Student: Which surface of the target does this antibody Fv cover? The target is a virion structural protein from unclassified Caudoviricetes, or possibly one domain of it.

Target: MSLAGAILISTTIVSGIYAGGSSETTTKMESIDSCWKAVGAIQDTTAANGTKVKVVRTQAGVVLEYEFDNKNIRREMSCVSM

Starting antibody: VH: QVQLQHSGGGLEQPGGSLRISCAASGFTFSNSFMSWVRQAPGKGLQWVSTISQGGSRAHYADSVRGRFTVSRDTSKNMVYLQMNSLRVEDTALYYCVKDNFGFDFWGQGTLVTVSS VL: DIQMTQSPATLSVSPGETVTLSCRASQSVEEYVAWYRHKAGQAPMILVSGGSTLASGAPARFSGSGYGTEFTLTITSLQSEDFAVYYCLQWREYPFTFGQGTKVEVK

Predicted complex (target, then binder):
Amino acid sequence: MSLAGAILISTTIVSGIYAGGSSETTTKMESIDSCWKAVGAIQDTTAANGTKVKVVRTQAGVVLEYEFDNKNIRREMSCVSM
Amino acid sequence: QVQLQHSGGGLEQPGGSLRISCAASGFTFSNSFMSWVRQAPGKGLQWVSTISQGGSRAHYADSVRGRFTVSRDTSKNMVYLQMNSLRVEDTALYYCVKDNFGFDFWGQGTLVTVSS
Amino acid sequence: DIQMTQSPATLSVSPGETVTLSCRASQSVEEYVAWYRHKAGQAPMILVSGGSTLASGAPARFSGSGYGTEFTLTITSLQSEDFAVYYCLQWREYPFTFGQGTKVEVK
Repeated sequence: MSLAGAILISTTIVSGIYAGGSSETTTKMESIDSCWKAVGAIQDTTAANGTKVKVVRTQAGVVLEYEFDNKNIRREMSCVSM
Repeated sequence: QVQLQHSGGGLEQPGGSLRISCAASGFTFSNSFMSWVRQAPGKGLQWVSTISQGGSRAHYADSVRGRFTVSRDTSKNMVYLQMNSLRVEDTALYYCVKDNFGFDFWGQGTLVTVSS
Repeated sequence: DIQMTQSPATLSVSPGETVTLSCRASQSVEEYVAWYRHKAGQAPMILVSGGSTLASGAPARFSGSGYGTEFTLTITSLQSEDFAVYYCLQWREYPFTFGQGTKVEVK
């Protein structure tokens, strides 16, 4: 386990005109609370400039669904305590 | 075991204000969305409001947006619903709800009555 | 807003019977549906979440099915505590919406 207190796991799935693809990132966070606040900030940033973002709640966390640059984006985010 | 203990109900006049509260225990509060659901006399269940983990986002039913404010205090394991500009149609039993993959645990509710 | 429509509105049955309750969403909600039993004077109790997952502590006689727009709750061998009002809920998107309820009453 990391000394950072929590891990933000973000998985991005892209589909649409292109063949689908996915990527995963992890980010160490100081606490579980700061991790969930970061998830909220990502939602706000993604919706900036009027992007229509659908927020889906799952057992593990939060999923953002939106369209950007003619692609359908699904970004799945969760916070795991260390 | 999960416990959600209500406080703050009562009687108010239209246009008045009331704050209801919910104390949570028995689960990792910081990982859970928390919701308020109400049931008016003789009616079904109506979602009122949800507050996200960390408290960064709040959502409201159209009938209460602009009048009600949901908040949470993670250090005290508390959820609050501030109800302003109360209307007779806000009369209901208000449930605090643990909101993790559905509304998986409900408090016993607190009654809010709005009448002249 | 997604409307959830339950049927029937009222069901009159005897103890020990098997019943199926229905819930229809006005647009796809994927699996994000839960079912509740609500007895008068008590808090609602979750029975099924995610369309088909039996909730922890819910009796095994309950089962859920569905994906998208059509959902069912089946109660095998009704017990005395099962005469109550049942609600479905979608949480796919805000505003979260309940069905109007199905009352299950003794014949």

Tutor: It covers a helix bearing target W36, Q43 and D44, and a strand and loop region including target K54, V56, R57, T58, Q59, V62 and E65. Numbering is sequential along each chain. All structures and effects on binding here are computed, with nothing measured in an assay.

Student: Call the best design so far the parent. Does heavy-chain Q53L weaken or strengthen its grip?

Tutor: It weakens the predicted grip. The glutamine, in CDR-H2, rests against target W36. Leucine might seem a natural partner for tryptophan, but the variant has no reliable bound position, so contacts cannot explain the loss. The starting design remains the parent.

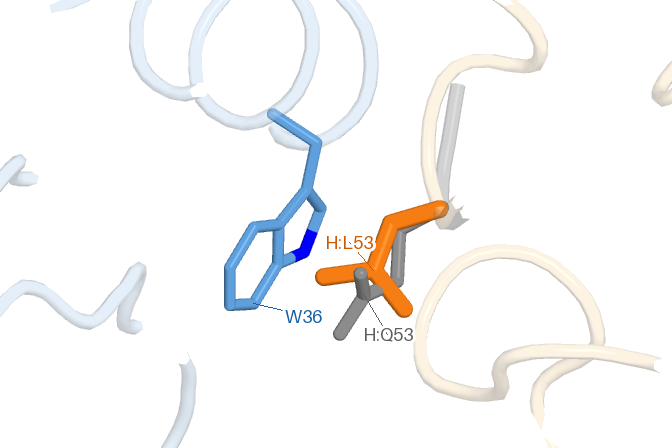
Heavy-chain Q53L is overlaid on the parent's pose near target W36, with the old side chain gray, the new one orange and the target's residues blue. Here and below, any dashes link polar atoms that lie close in one sampled model; the text goes by what most predictions agree on, which may be fewer bonds.

Student: Does light-chain F96D compromise binding relative to the parent?

Tutor: No, it is a large predicted improvement. In CDR-L3, phenylalanine lies against target R57, whereas aspartate forms a salt bridge with it. Heavy-chain D99 already pairs with that arginine, and light-chain Y94 now adds a hydrogen bond. Surrounding the positive charge with acidic and polar partners probably accounts for the gain. This variant becomes the parent.

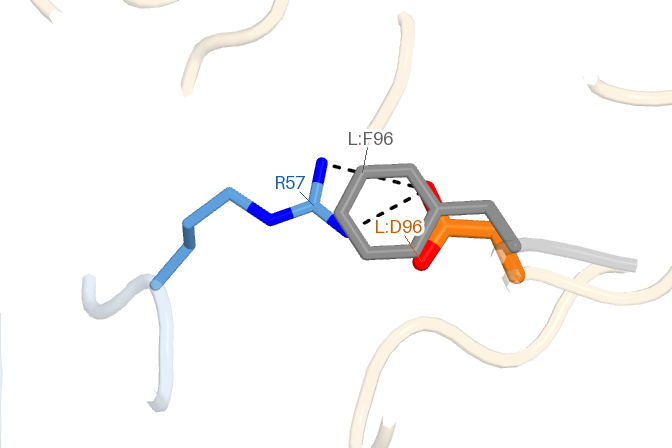
Light-chain F96D is shown beside target R57.

Student: What verdict would you give heavy-chain S52F, Q53P and F101Y together?

Tutor: Favourable; predicted binding goes up, and all three carry forward. Heavy-chain S52 has no steady contact, but phenylalanine reaches target W36, Q43 and V62. The proline keeps the contact with target W36, and the tyrosine those with target T58 and Q59. Filling unused space beside the helix is a plausible benefit, though no substitution is tested alone.

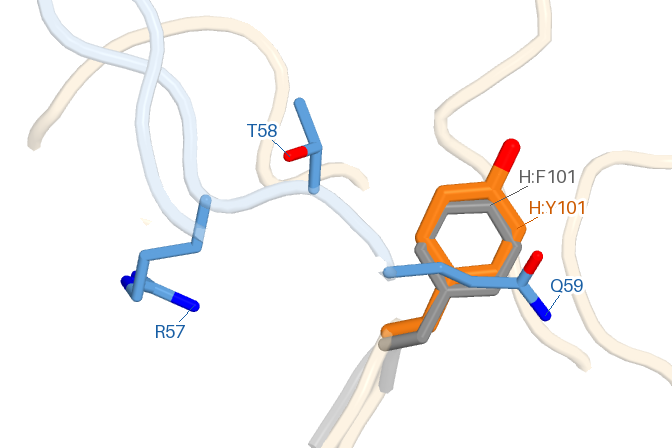
Heavy-chain F101Y is shown with target R57, T58 and Q59.

Student: True or false: heavy-chain F33Y and Y101Q with light-chain W91H change binding very little.

Tutor: False; predicted binding deteriorates sharply. In the parent, heavy-chain F33 touches target W36, R57 and G61, heavy-chain Y101 covers target T58 and Q59, and light-chain W91 lies against target R57 and hydrogen-bonds to its backbone. Altering all three rings may disturb the central packing, but the variant cannot be placed reliably, leaving the cause open.

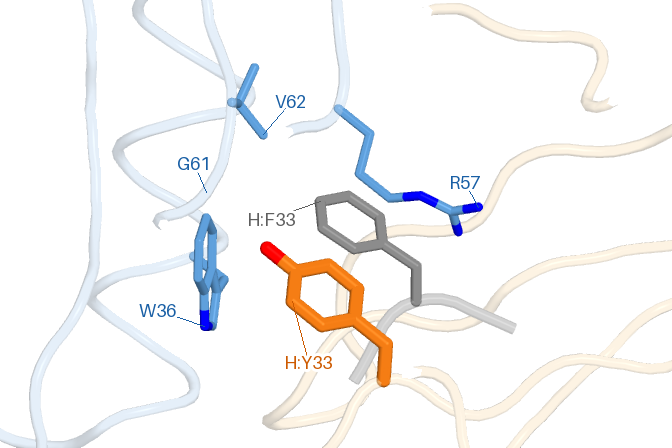
Heavy-chain F33Y is shown among target W36, R57, G61 and V62.

Student: Do heavy-chain T50S and S56R with light-chain Y32R weaken or strengthen the grip?

Tutor: They weaken it greatly in the prediction. Heavy-chain R56 gains a salt bridge to target D44, but the smaller heavy-chain S50 hardly reaches target R57. Light-chain R32 loses the tyrosine's contact with target T58 and puts a positive charge near target R74. Repulsion and lost packing may outweigh the new bridge.

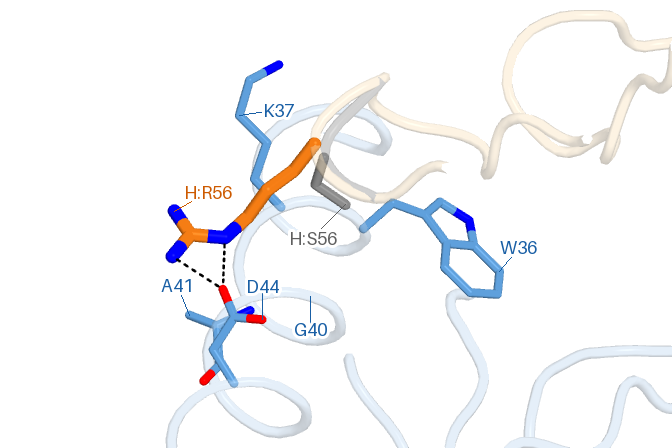
Heavy-chain S56R is shown with target W36, K37, G40, A41 and D44.

Student: Do heavy-chain N31H and T50I with light-chain R92G compromise binding?

Tutor: Yes, they are predicted to compromise it. The histidine trades the asparagine's hydrogen bonds to target W36 and the C79 backbone for one to target S81. The isoleucine still touches target R57. The glycine removes a salt bridge to target E65, while target K54 switches partners from light-chain E93 to E30. The rearranged polar contacts may be responsible, but their effects cannot be separated.

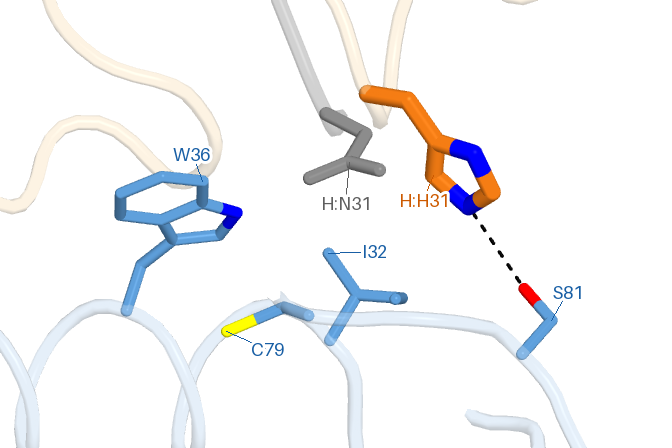
Heavy-chain N31H is shown with target I32, W36, C79 and S81.

Student: What is your verdict on heavy-chain N100D with light-chain R92Y and D96F?

Tutor: Unfavourable; modelled binding goes far down. Heavy-chain position 100 only grazes target Q59 either way. Light-chain Y92 exchanges the salt bridge to target E65 for contacts with target K54 and V56, and light-chain F96 gives up the bridge to target R57. That reversal is the likeliest cause, given how much light-chain F96D helps alone.

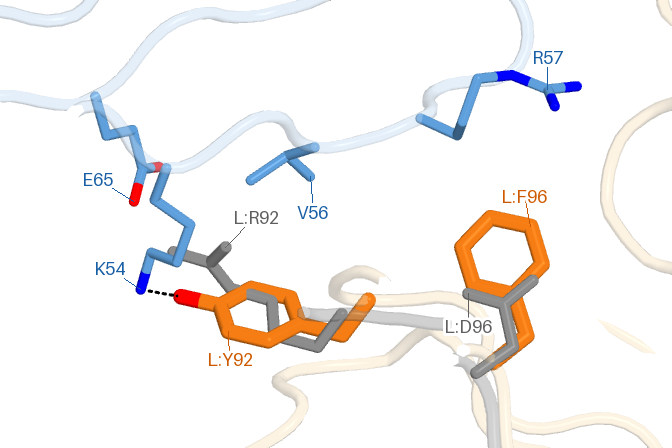
Light-chain R92Y and D96F are shown with target K54, V56, R57 and E65.

Student: True or false: heavy-chain F33Y, F52E and R57S make little difference.

Tutor: False; computed binding deteriorates. The tyrosine retains contact with target W36 and R57. The glutamate hydrogen-bonds to target Q43 but loses the packing against target W36 and V62, and the serine drops the salt bridge to target D44. A charged group may suit the nonpolar patch poorly, although the other substitutions could contribute.

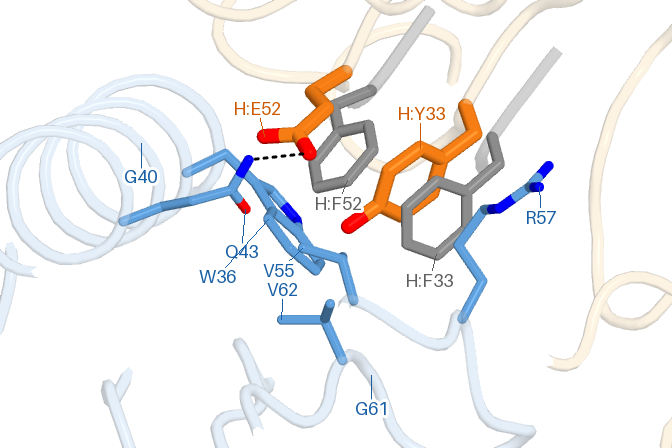
Heavy-chain F33Y and F52E are shown with target residues including W36, Q43, R57 and V62.

Student: Does light-chain R92Q alone weaken or strengthen the grip?

Tutor: Neither, the predicted grip is essentially unchanged, and the parent stays. Glutamine loses the salt bridge to target E65 and merely brushes the nearby strands. That suggests the bridge contributes little overall, perhaps because pairing the charges only just repays the cost of removing their water.

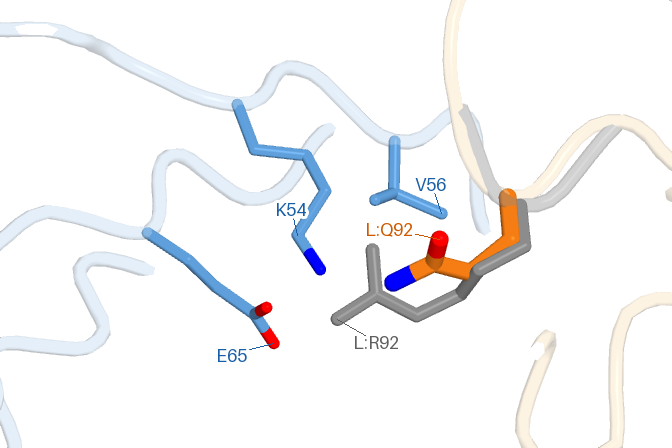
Light-chain R92Q is shown near target K54, V56 and E65.

Student: Do heavy-chain G54Q and S56H with light-chain Y32V compromise binding?

Tutor: Yes, severely, according to the prediction. The glutamine and histidine both settle against target W36, while heavy-chain F52 loses its contact there. The short valine no longer reaches target V56 and T58 as the tyrosine does. Crowding at the helix, lost light-chain packing, or both could explain the drop.

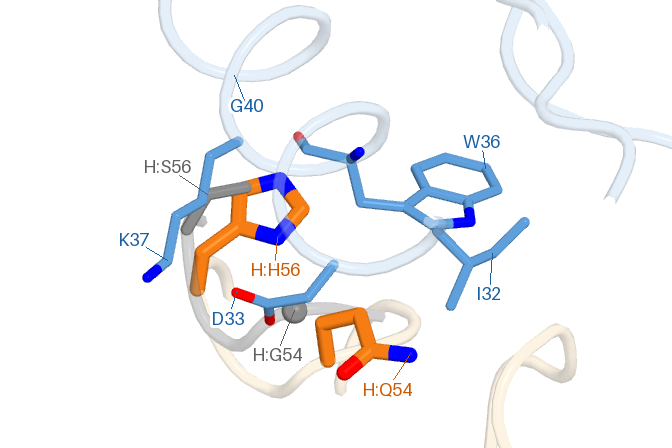
Heavy-chain G54Q and S56H are shown with target I32, D33, W36, K37 and G40.

Student: How would you judge heavy-chain S56L, D99R and Y101F?

Tutor: Unfavourable; expected binding falls steeply, and no dependable pose emerges. In the parent, heavy-chain S56 hydrogen-bonds to the backbone of target W36, heavy-chain D99 pairs with target R57, and heavy-chain Y101 covers the adjoining loop. Swapping the acid for arginine would bring two positive charges together, a reasonable suspect that this variant does not isolate.

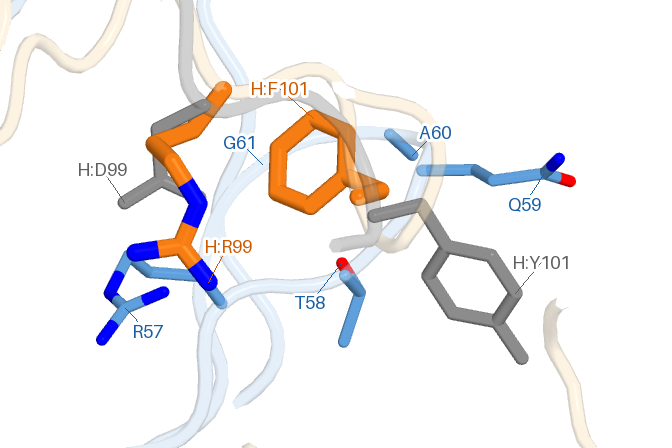
Heavy-chain Y101F and D99R are overlaid on the parent's pose beside target R57 through G61.

Student: True or false: heavy-chain F52I, G54S and R57S leave binding much as it is.

Tutor: False; predicted binding improves, and this becomes the parent. Isoleucine keeps contact with target W36 and meets target V39 in place of Q43 and V62. Heavy-chain S54 nestles against target W36 and K37, which glycine scarcely reaches. Heavy-chain S57 replaces the salt bridge to target D44 with hydrogen bonds to target Q43 and D44. Together they seem to fit the helix better. The same serine makes little contact in the variant with heavy-chain F52E, so its role probably depends on its neighbours.

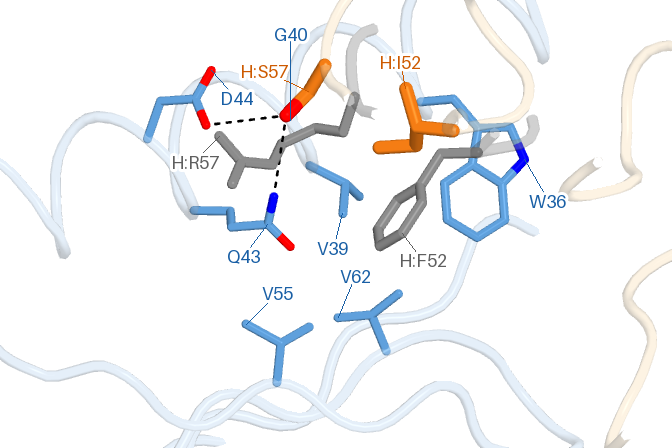
Heavy-chain F52I and R57S are shown with target residues including W36, V39, Q43 and D44.

Student: Does heavy-chain F33Q loosen or tighten the grip?

Tutor: It loosens the modelled grip considerably. This CDR-H1 phenylalanine spans target W36, R57 and V62, while glutamine touches only the arginine. Heavy-chain I52 also loses target W36 and V39. The ring appears to support a hydrophobic cluster across helix and strands, which a polar amide cannot sustain.

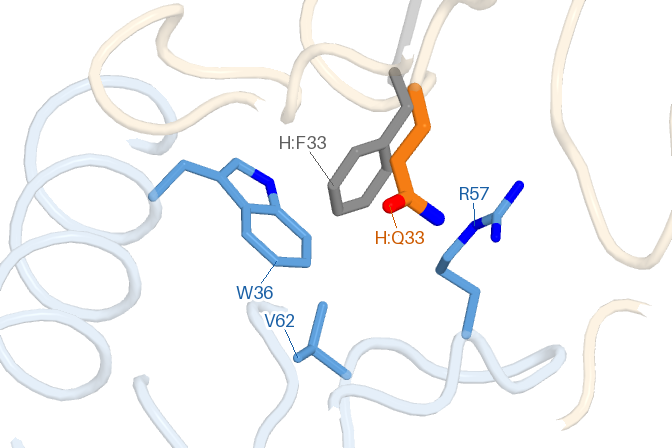
Heavy-chain F33Q is shown with target W36, R57 and V62.

Student: Does heavy-chain S54Y compromise binding relative to the parent?

Tutor: Yes, predicted binding suffers. Serine sits against target W36 and K37; tyrosine keeps the lysine contact and reaches target D33 but leaves the tryptophan. The large ring may be unable to sit where serine does.

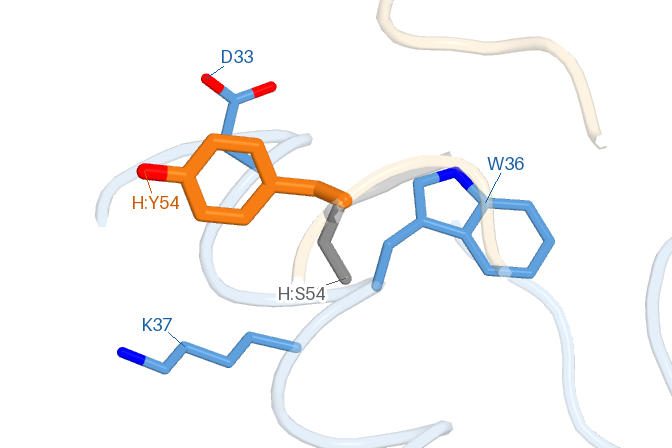
Heavy-chain S54Y is shown beside target D33, W36 and K37.

Student: What verdict does heavy-chain D99I get?

Tutor: Unfavourable; computed binding drops a long way. The CDR-H3 aspartate both touches target R57 and forms a salt bridge with it, and isoleucine cannot supply that charge. The variant has no trustworthy pose to inspect, but this single substitution suggests that the acid matters even with light-chain D96 present.

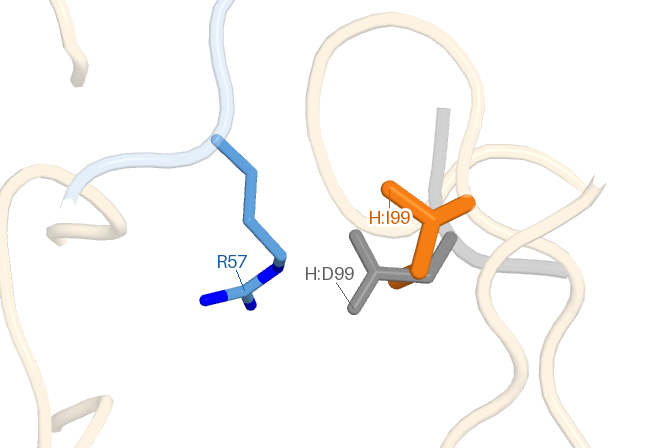
Heavy-chain D99I is overlaid on the parent's pose beside target R57.

Student: True or false: heavy-chain S56D, D99W and Y101D change binding very little.

Tutor: False; binding is predicted to deteriorate. Heavy-chain D56 gains contact with target K37, but the tryptophan lies against target R57 without a salt bridge, and heavy-chain D101 lets go of target T58 and Q59. Either loss could matter. The decline is milder than with heavy-chain D99I, perhaps because a broad ring accommodates arginine better, though the accompanying substitutions blur that comparison.

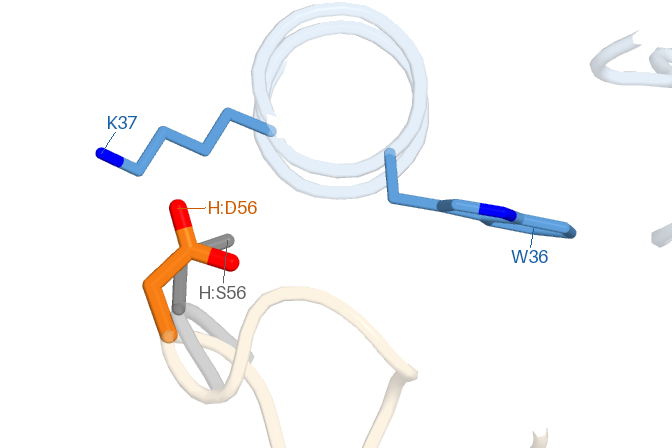
Heavy-chain S56D is shown near target W36 and K37.

Student: Which design comes out best overall?

Tutor: The one carrying light-chain F96D and heavy-chain S52I, Q53P, G54S, R57S and F101Y. It is predicted to bind far better than the start, with a confidently modelled interface.

Final antibody: VH: QVQLQHSGGGLEQPGGSLRISCAASGFTFSNSFMSWVRQAPGKGLQWVSTIIPSGSSAHYADSVRGRFTVSRDTSKNMVYLQMNSLRVEDTALYYCVKDNYGFDFWGQGTLVTVSS VL: DIQMTQSPATLSVSPGETVTLSCRASQSVEEYVAWYRHKAGQAPMILVSGGSTLASGAPARFSGSGYGTEFTLTITSLQSEDFAVYYCLQWREYPDTFGQGTKVEVK

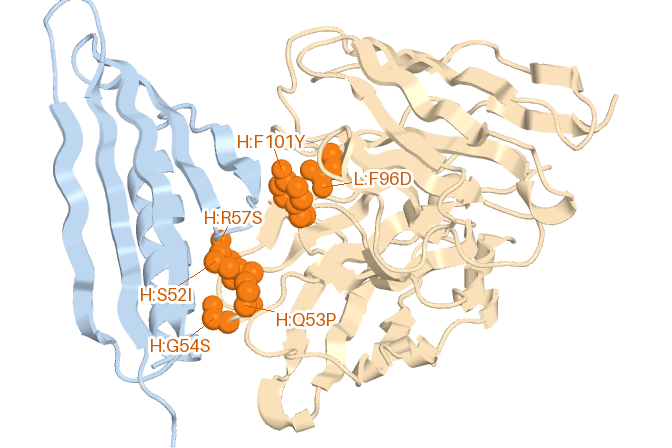
The final complex is shown with the target pale blue, the binder pale orange and side chains that differ from the start as orange spheres.

Student: What does this target want from a binder?

Tutor: The predictions chiefly favour acids around target R57, at light-chain 96 and heavy-chain 99, and a phenylalanine at heavy-chain 33 spanning target W36, R57 and V62. Single substitutions support each of these.

Along the helix, they favour a hydrophobic side chain at heavy-chain 52, proline at 53 and small polar residues at 54 and 57, though that evidence comes mostly from combinations. Aromatic rings at heavy-chain 101 and light-chain 32 and 91 look worth keeping over target V56 through Q59, with the same caveat. The salt bridge from light-chain R92 appears dispensable.

The predictions argue against removing either central acid, or placing glutamine at heavy-chain 33, leucine at 53 or tyrosine at 54. More tentatively, they discourage adding positive charge beside target R57 or R74.